Reading a nanobody interface on RusA

How can a binder grip a surface that mixes charged side chains with small greasy patches? Burying a charge costs it its water, while nonpolar groups reward a close fit. That was the problem posed by this site on the crossover junction endodeoxyribonuclease RusA. All structures and binding effects described here came from prediction, and none was measured.

Target: MEVWMPWPPSTNRIWRNVGKRTLLSKEARLFRNRARGELLAQGAANRQLAGRVAVEVVLYPKNGRAFDIDNKLKALLDALTFSRVWLDDGQVDEIRVVRGPQQEEARARVTIMEMAGGEHGHGTGEADGGGDDDA

Starting nanobody: QVQLQESGGGLVQAGGSLRLSCAASGSDPSRYSFGWYRQAPGKEREQVAGILVLGATAYADSVKGRFTISRDNDTVYLQMNSLKPEDTAVYYCAARLPPPPPDPGGTAYWGQGTQVTVSS

Numbering runs sequentially along each chain, not by an antibody scheme, and substitutions always refer to the binder. At the start, CDR2 lay against the target's strands around E56 and E94, while CDR3 reached the target's E2, Q42 and R47. Each round altered the template, meaning the best design so far.

The L52F/A56M/P98Y/P100V variant was built first, and was predicted to be a much weaker binder. Binder L52 had nestled against target A54, V55, E56, T111 and M113, and binder A56 against target E56, E94 and R96. No reliable pose emerged. Larger side chains may have crowded these CDR2 sites, though the two CDR3 changes could also have contributed.

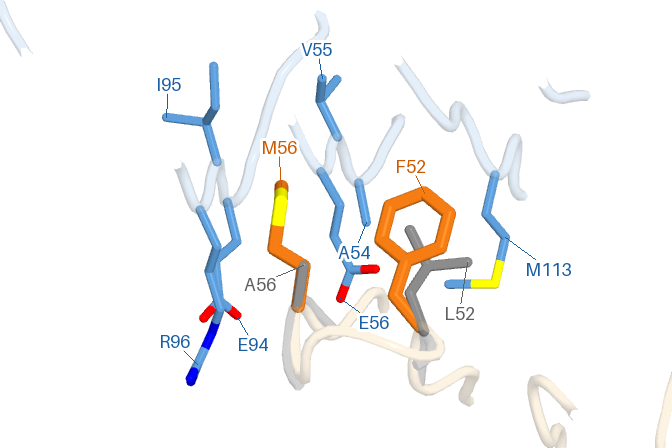
L52F and A56M overlaid on the earlier pose near target A54, E56 and M113, with old side chains gray, new ones orange and target residues blue. These views use one predicted model apiece and draw its polar contacts as dashes; the text goes by what most predictions agree on, which may be fewer bonds.

Think of V53T, in CDR2, as a neutral substitution for predicted binding. Valine had hydrogen-bonded to target E56 through its backbone, and the similarly sized threonine also bonded to E56. One polar contact apparently stood in for another, and the template stayed unchanged.

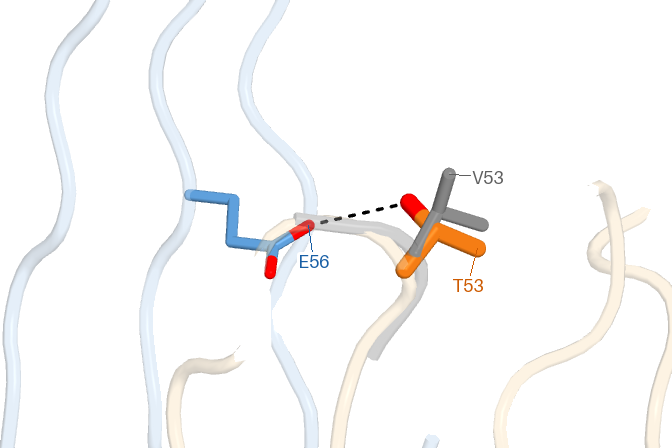
V53T beside target E56.

Applied to the template, G50Y/A56W/R96N was predicted to be highly detrimental. Binder G50 had only grazed target M113 and M115, and binder R96 had no steady contact. The variant could not be placed with confidence, plausibly because two large aromatics replaced tiny CDR2 residues.

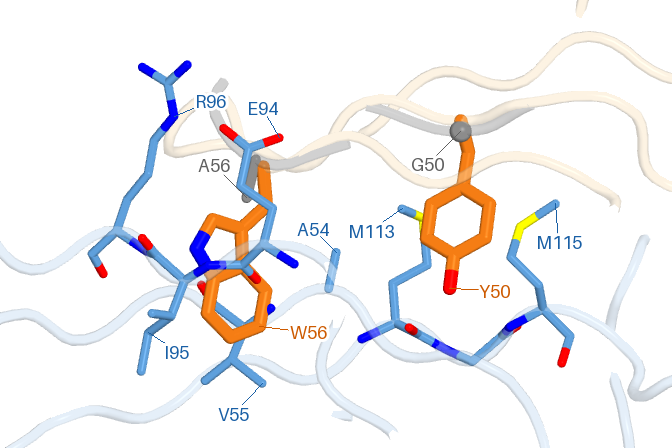
A56W and G50Y on the earlier pose, near target E94, M113 and M115.

Compared with the template, L52V/G55A/A56V showed a large loss of predicted affinity, and no dependable pose. Binder G55 had offered backbone hydrogen bonds to target E56 and R96. Alanine may have strained that turn, or the branched valines may have fitted their sites poorly.

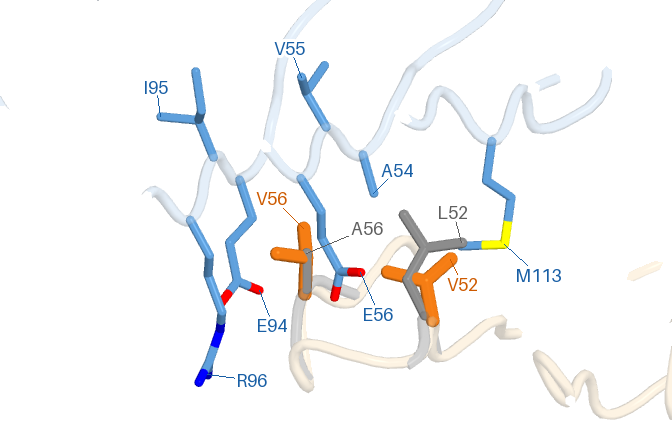
A56V and L52V on the earlier pose, near target E56, R96 and M113.

The G50W variant was modelled as a far weaker binder. This single change was enough to leave the pose unresolved. Glycine's light touch on target M113 and M115 therefore probably marked a tight space, with no room for an indole ring.

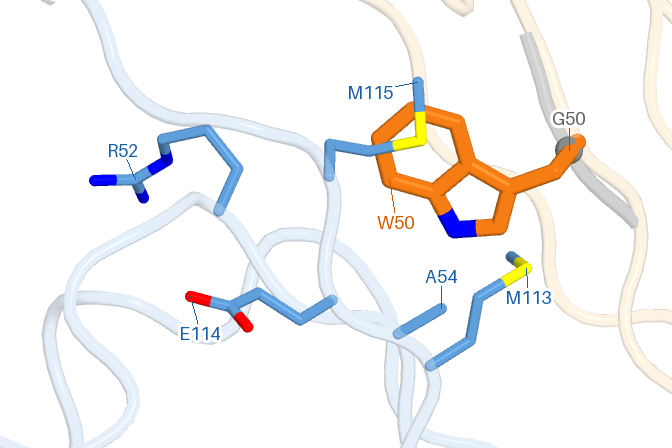
G50W on the earlier pose, near target M113 and M115.

L52P amounted to a severe downgrade in predicted binding, with no trustworthy pose. Proline lacks both leucine's reach and its backbone NH, so it could have given up the packing around target A54 and M113 while also distorting CDR2.

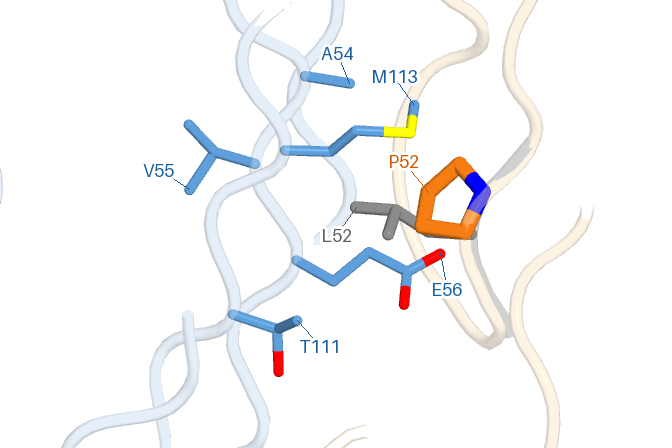
L52P on the earlier pose, near target A54, T111 and M113.

I51P/V53I/R96Y was expected to harm binding greatly. Binder I51 had just brushed target M113, and binder V53 had bonded to target E56, but the variant found no convincing placement. Proline may have disrupted the strand entering CDR2, although its effect was not isolated.

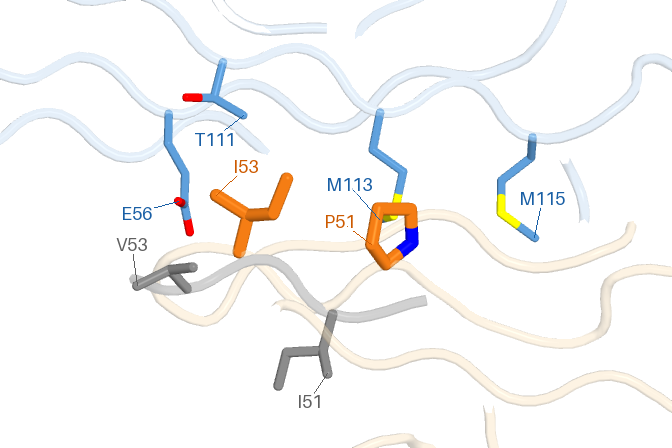
V53I and I51P on the earlier pose, near target E56 and M113.

Against the template, T57S/G105D/G106E showed a gain in predicted affinity. Serine kept both kinds of hydrogen bond that threonine had made to target E94, and the two CDR3 positions had no steady contact before or after. The contacts did not explain the gain. All three substitutions entered the template.

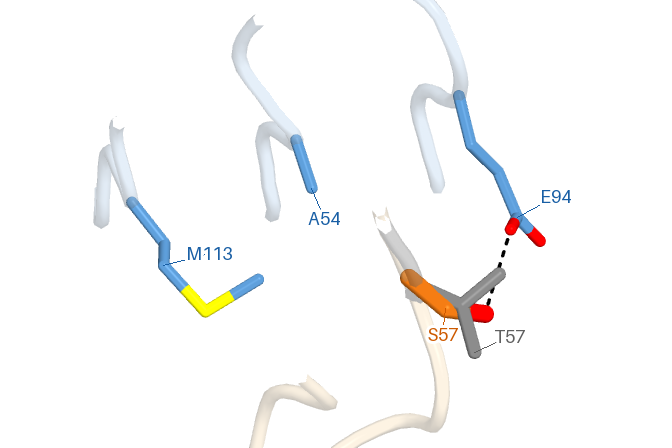
T57S near target A54, E94 and M113.

The P99R variant was predicted to be a much stronger binder, and became the template. Like proline, arginine made a backbone-to-backbone hydrogen bond with target E2, and binder A58 gained packing against target D93. No salt bridge appeared. A freer CDR3 backbone, or general attraction to an acidic surface, might account for the improvement.

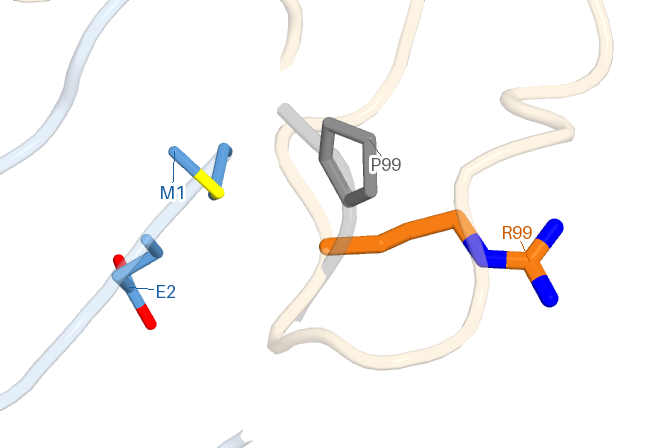
P99R beside target M1 and E2.

A56Y/P98T/P100R came out as a steep downgrade in modelled binding, with an uncertain pose. In the template, binder P98 rested on target T111 and binder P100 skimmed target E2. Losing both prolines may have loosened CDR3, while tyrosine again put bulk where alanine had fitted against target E56, E94 and R96.

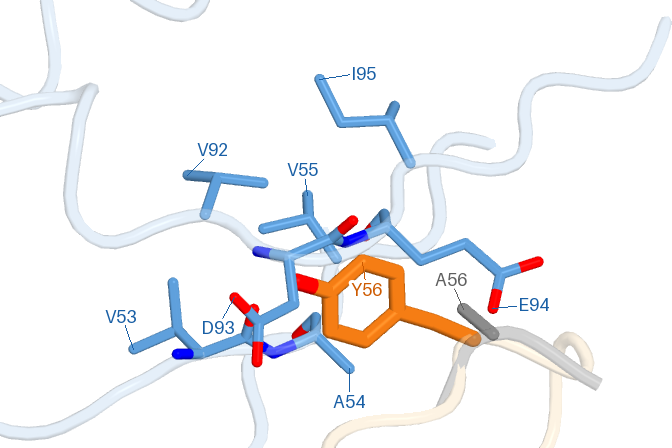
A56Y on the earlier pose, near target A54, D93 and E94.

G55R/P98F/R99I/D103R was predicted to be very damaging. Arginine at binder 55 lost glycine's bonds to target E56 and R96, isoleucine lost the backbone bond to target E2, and phenylalanine made only glancing contacts. Binder 103 no longer brushed target R47, and packing thinned at binder L52, A58 and P101. Both loops had lost anchors, which probably explained the decline.

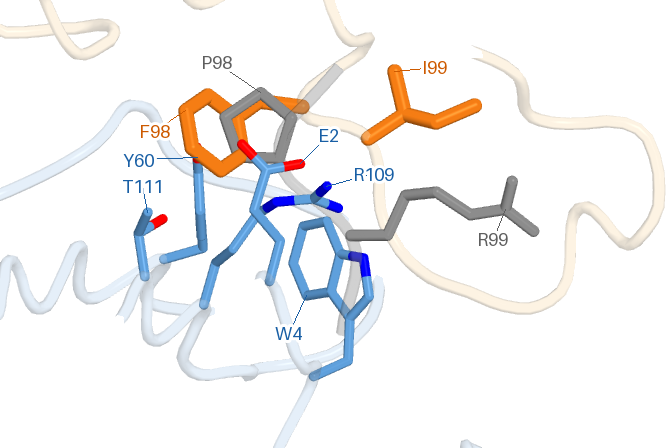
P98F and R99I, with the old binder laid onto the new pose, near target E2, R109 and T111.

Relative to the template, L54A/A56S/P100L/P104K suffered a large loss of computed affinity and had no credible pose. Binder L54 had covered target E56 and V98. Trimming it to alanine would shrink that nonpolar contact, and serine would bring a hydroxyl into a packed site, but neither was tested alone.

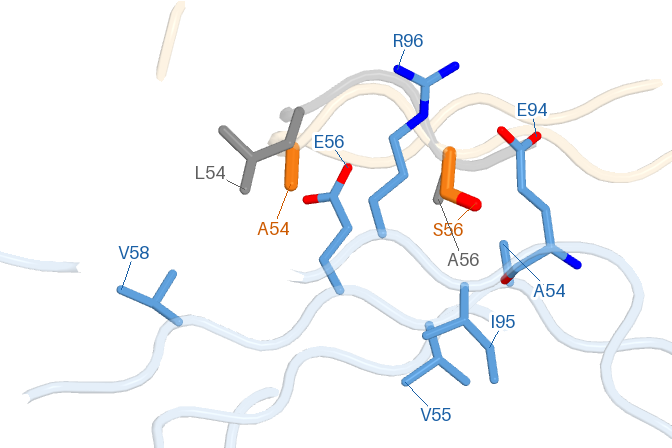
A56S and L54A on the earlier pose, near target E56, V58 and R96.

The G50P/L54P/A58N/R99P variant was predicted to bind far more weakly, and its position was unresolved. It undid the favorable arginine and put a polar amide where binder A58 had leaned on target D93 and M115. Proline at binder 54 also removed an NH from a backbone that had bonded to target E56.

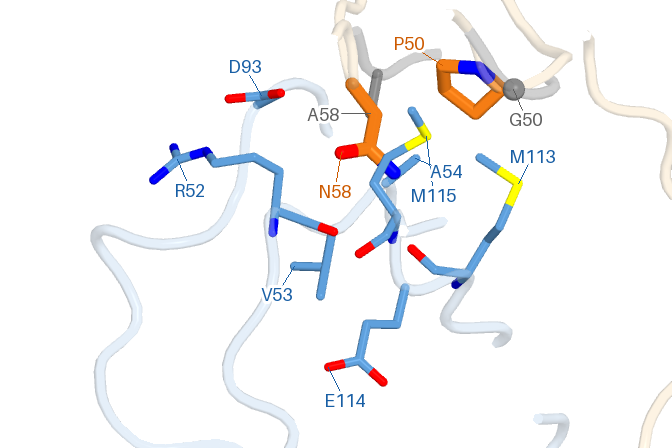
A58N and G50P on the earlier pose, near target D93, M113 and M115.

L52F, now by itself, was a major downgrade in predicted binding. Leucine's packing between target A54, T111 and M113 gave way to no reliable pose. Since proline alone had also fared badly, this site seemed to require leucine's particular shape, beyond mere hydrophobicity.

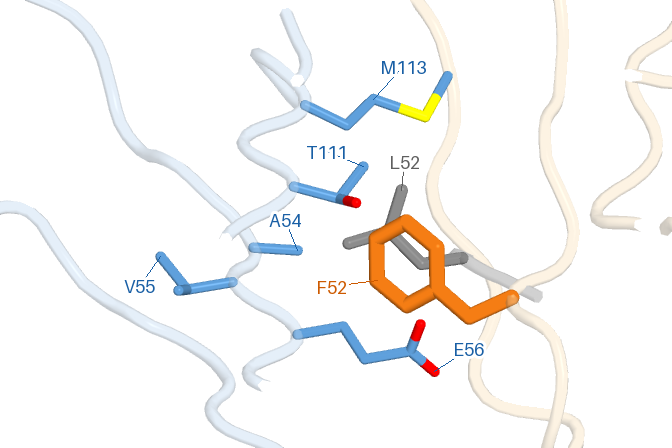
L52F near target A54, T111 and M113.

Applied to the template, A56R/R99K/P101L/P104F was predicted to be strongly detrimental, leaving the docking uncertain. Arginine at binder 56 might have paired with target E56 or E94, but it needed room and faced target R96 too. Leucine also replaced binder P101, which had fitted against target M1, V3 and Q42 through A44.

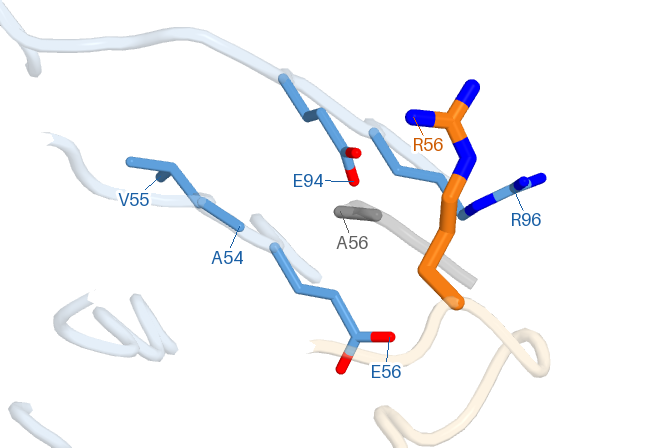
A56R near target E56, E94 and R96.

In comparison with the template, V53P/P101A/P102G/A108T gained predicted affinity. Binder A101 packed against target M1 and A44 and added backbone bonds to target E2 and R47. Binder G102 bonded to the backbone of target Q42, where proline had bonded to R47, and binder P98 regained contact with target E2. Replacing the prolines freed two NH groups, plausibly outweighing the bonds lost from binder 53 to target E56 and from the S57 side chain to target E94. Binder T108 made no steady contact. All four were carried forward.

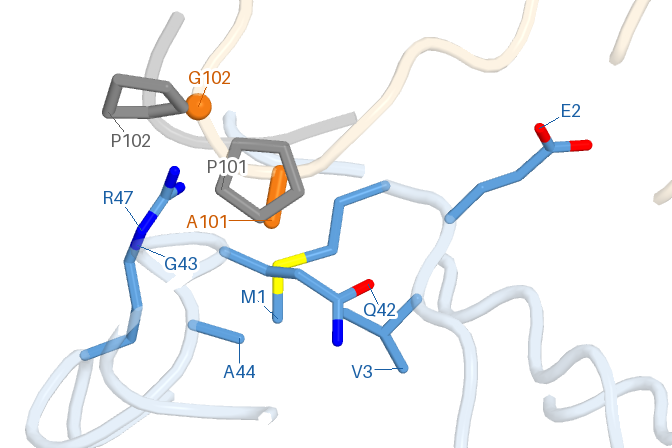
P101A and P102G near target E2, Q42, A44 and R47.

The L52Q/A56V/P100A/E106D variant was computed to be a far weaker binder, without a secure pose. Binder 100 and 106 had contributed little direct contact, so suspicion fell on CDR2, where a polar glutamine replaced the leucine against target M113 and valine enlarged the closely packed alanine.

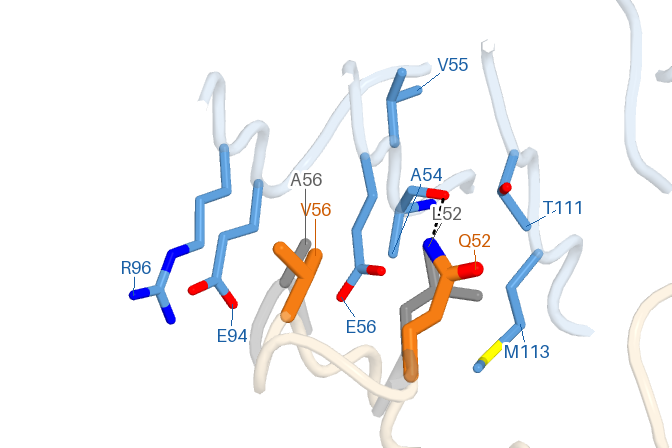
A56V and L52Q near target E56, R96 and M113.

I51Y/A101N/E106H was a sharp downgrade in predicted binding. Tyrosine still only grazed target M113 and histidine made no steady contact, but asparagine kept none of alanine's contacts. The pose shifted, separating binder G102 from target Q42, binder P98 from target E2 and binder A58 from target D93. Asparagine may have suited the CDR3 site poorly, though it was not isolated.

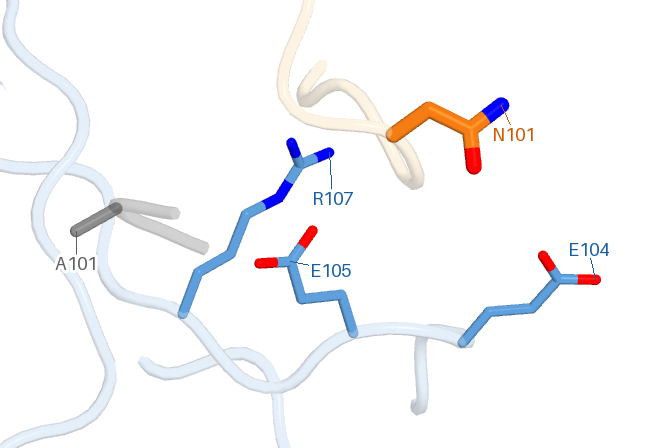
A101N, with the old binder laid onto the new pose, near target E104, E105 and R107.

The best design therefore carried V53P/T57S/P99R/P101A/P102G/G105D/G106E/A108T. It was predicted to bind far better than the start, with a confidently modelled interface.

Final nanobody: QVQLQESGGGLVQAGGSLRLSCAASGSDPSRYSFGWYRQAPGKEREQVAGILPLGASAYADSVKGRFTISRDNDTVYLQMNSLKPEDTAVYYCAARLPRPAGDPDETTYWGQGTQVTVSS

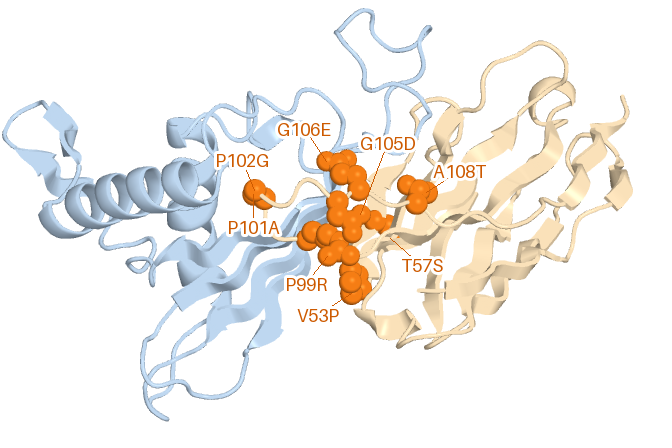
The final complex, with the target pale blue, the binder pale orange and side chains differing from the start as orange spheres.

For this target, the predictions favored a closely fitted CDR2: leucine at binder 52 against target A54, T111 and M113, leucine at 54 over target V98, and small residues at 50 and 55 through 58, with backbone bonds to target E56, R96 and E94. From the framework, binder Q47 met target M115 and A116, and binder K64 paired with target D93. In CDR3 they favored proline at 98, arginine at 99, and small residues at 101 and 102 with backbone free to bond to target E2, Q42 and R47. They argued against bulk at binder 50 and against replacing L52. Changes at binder 54, 55, 56 and 98 also looked risky, although these were only ever tried in combination.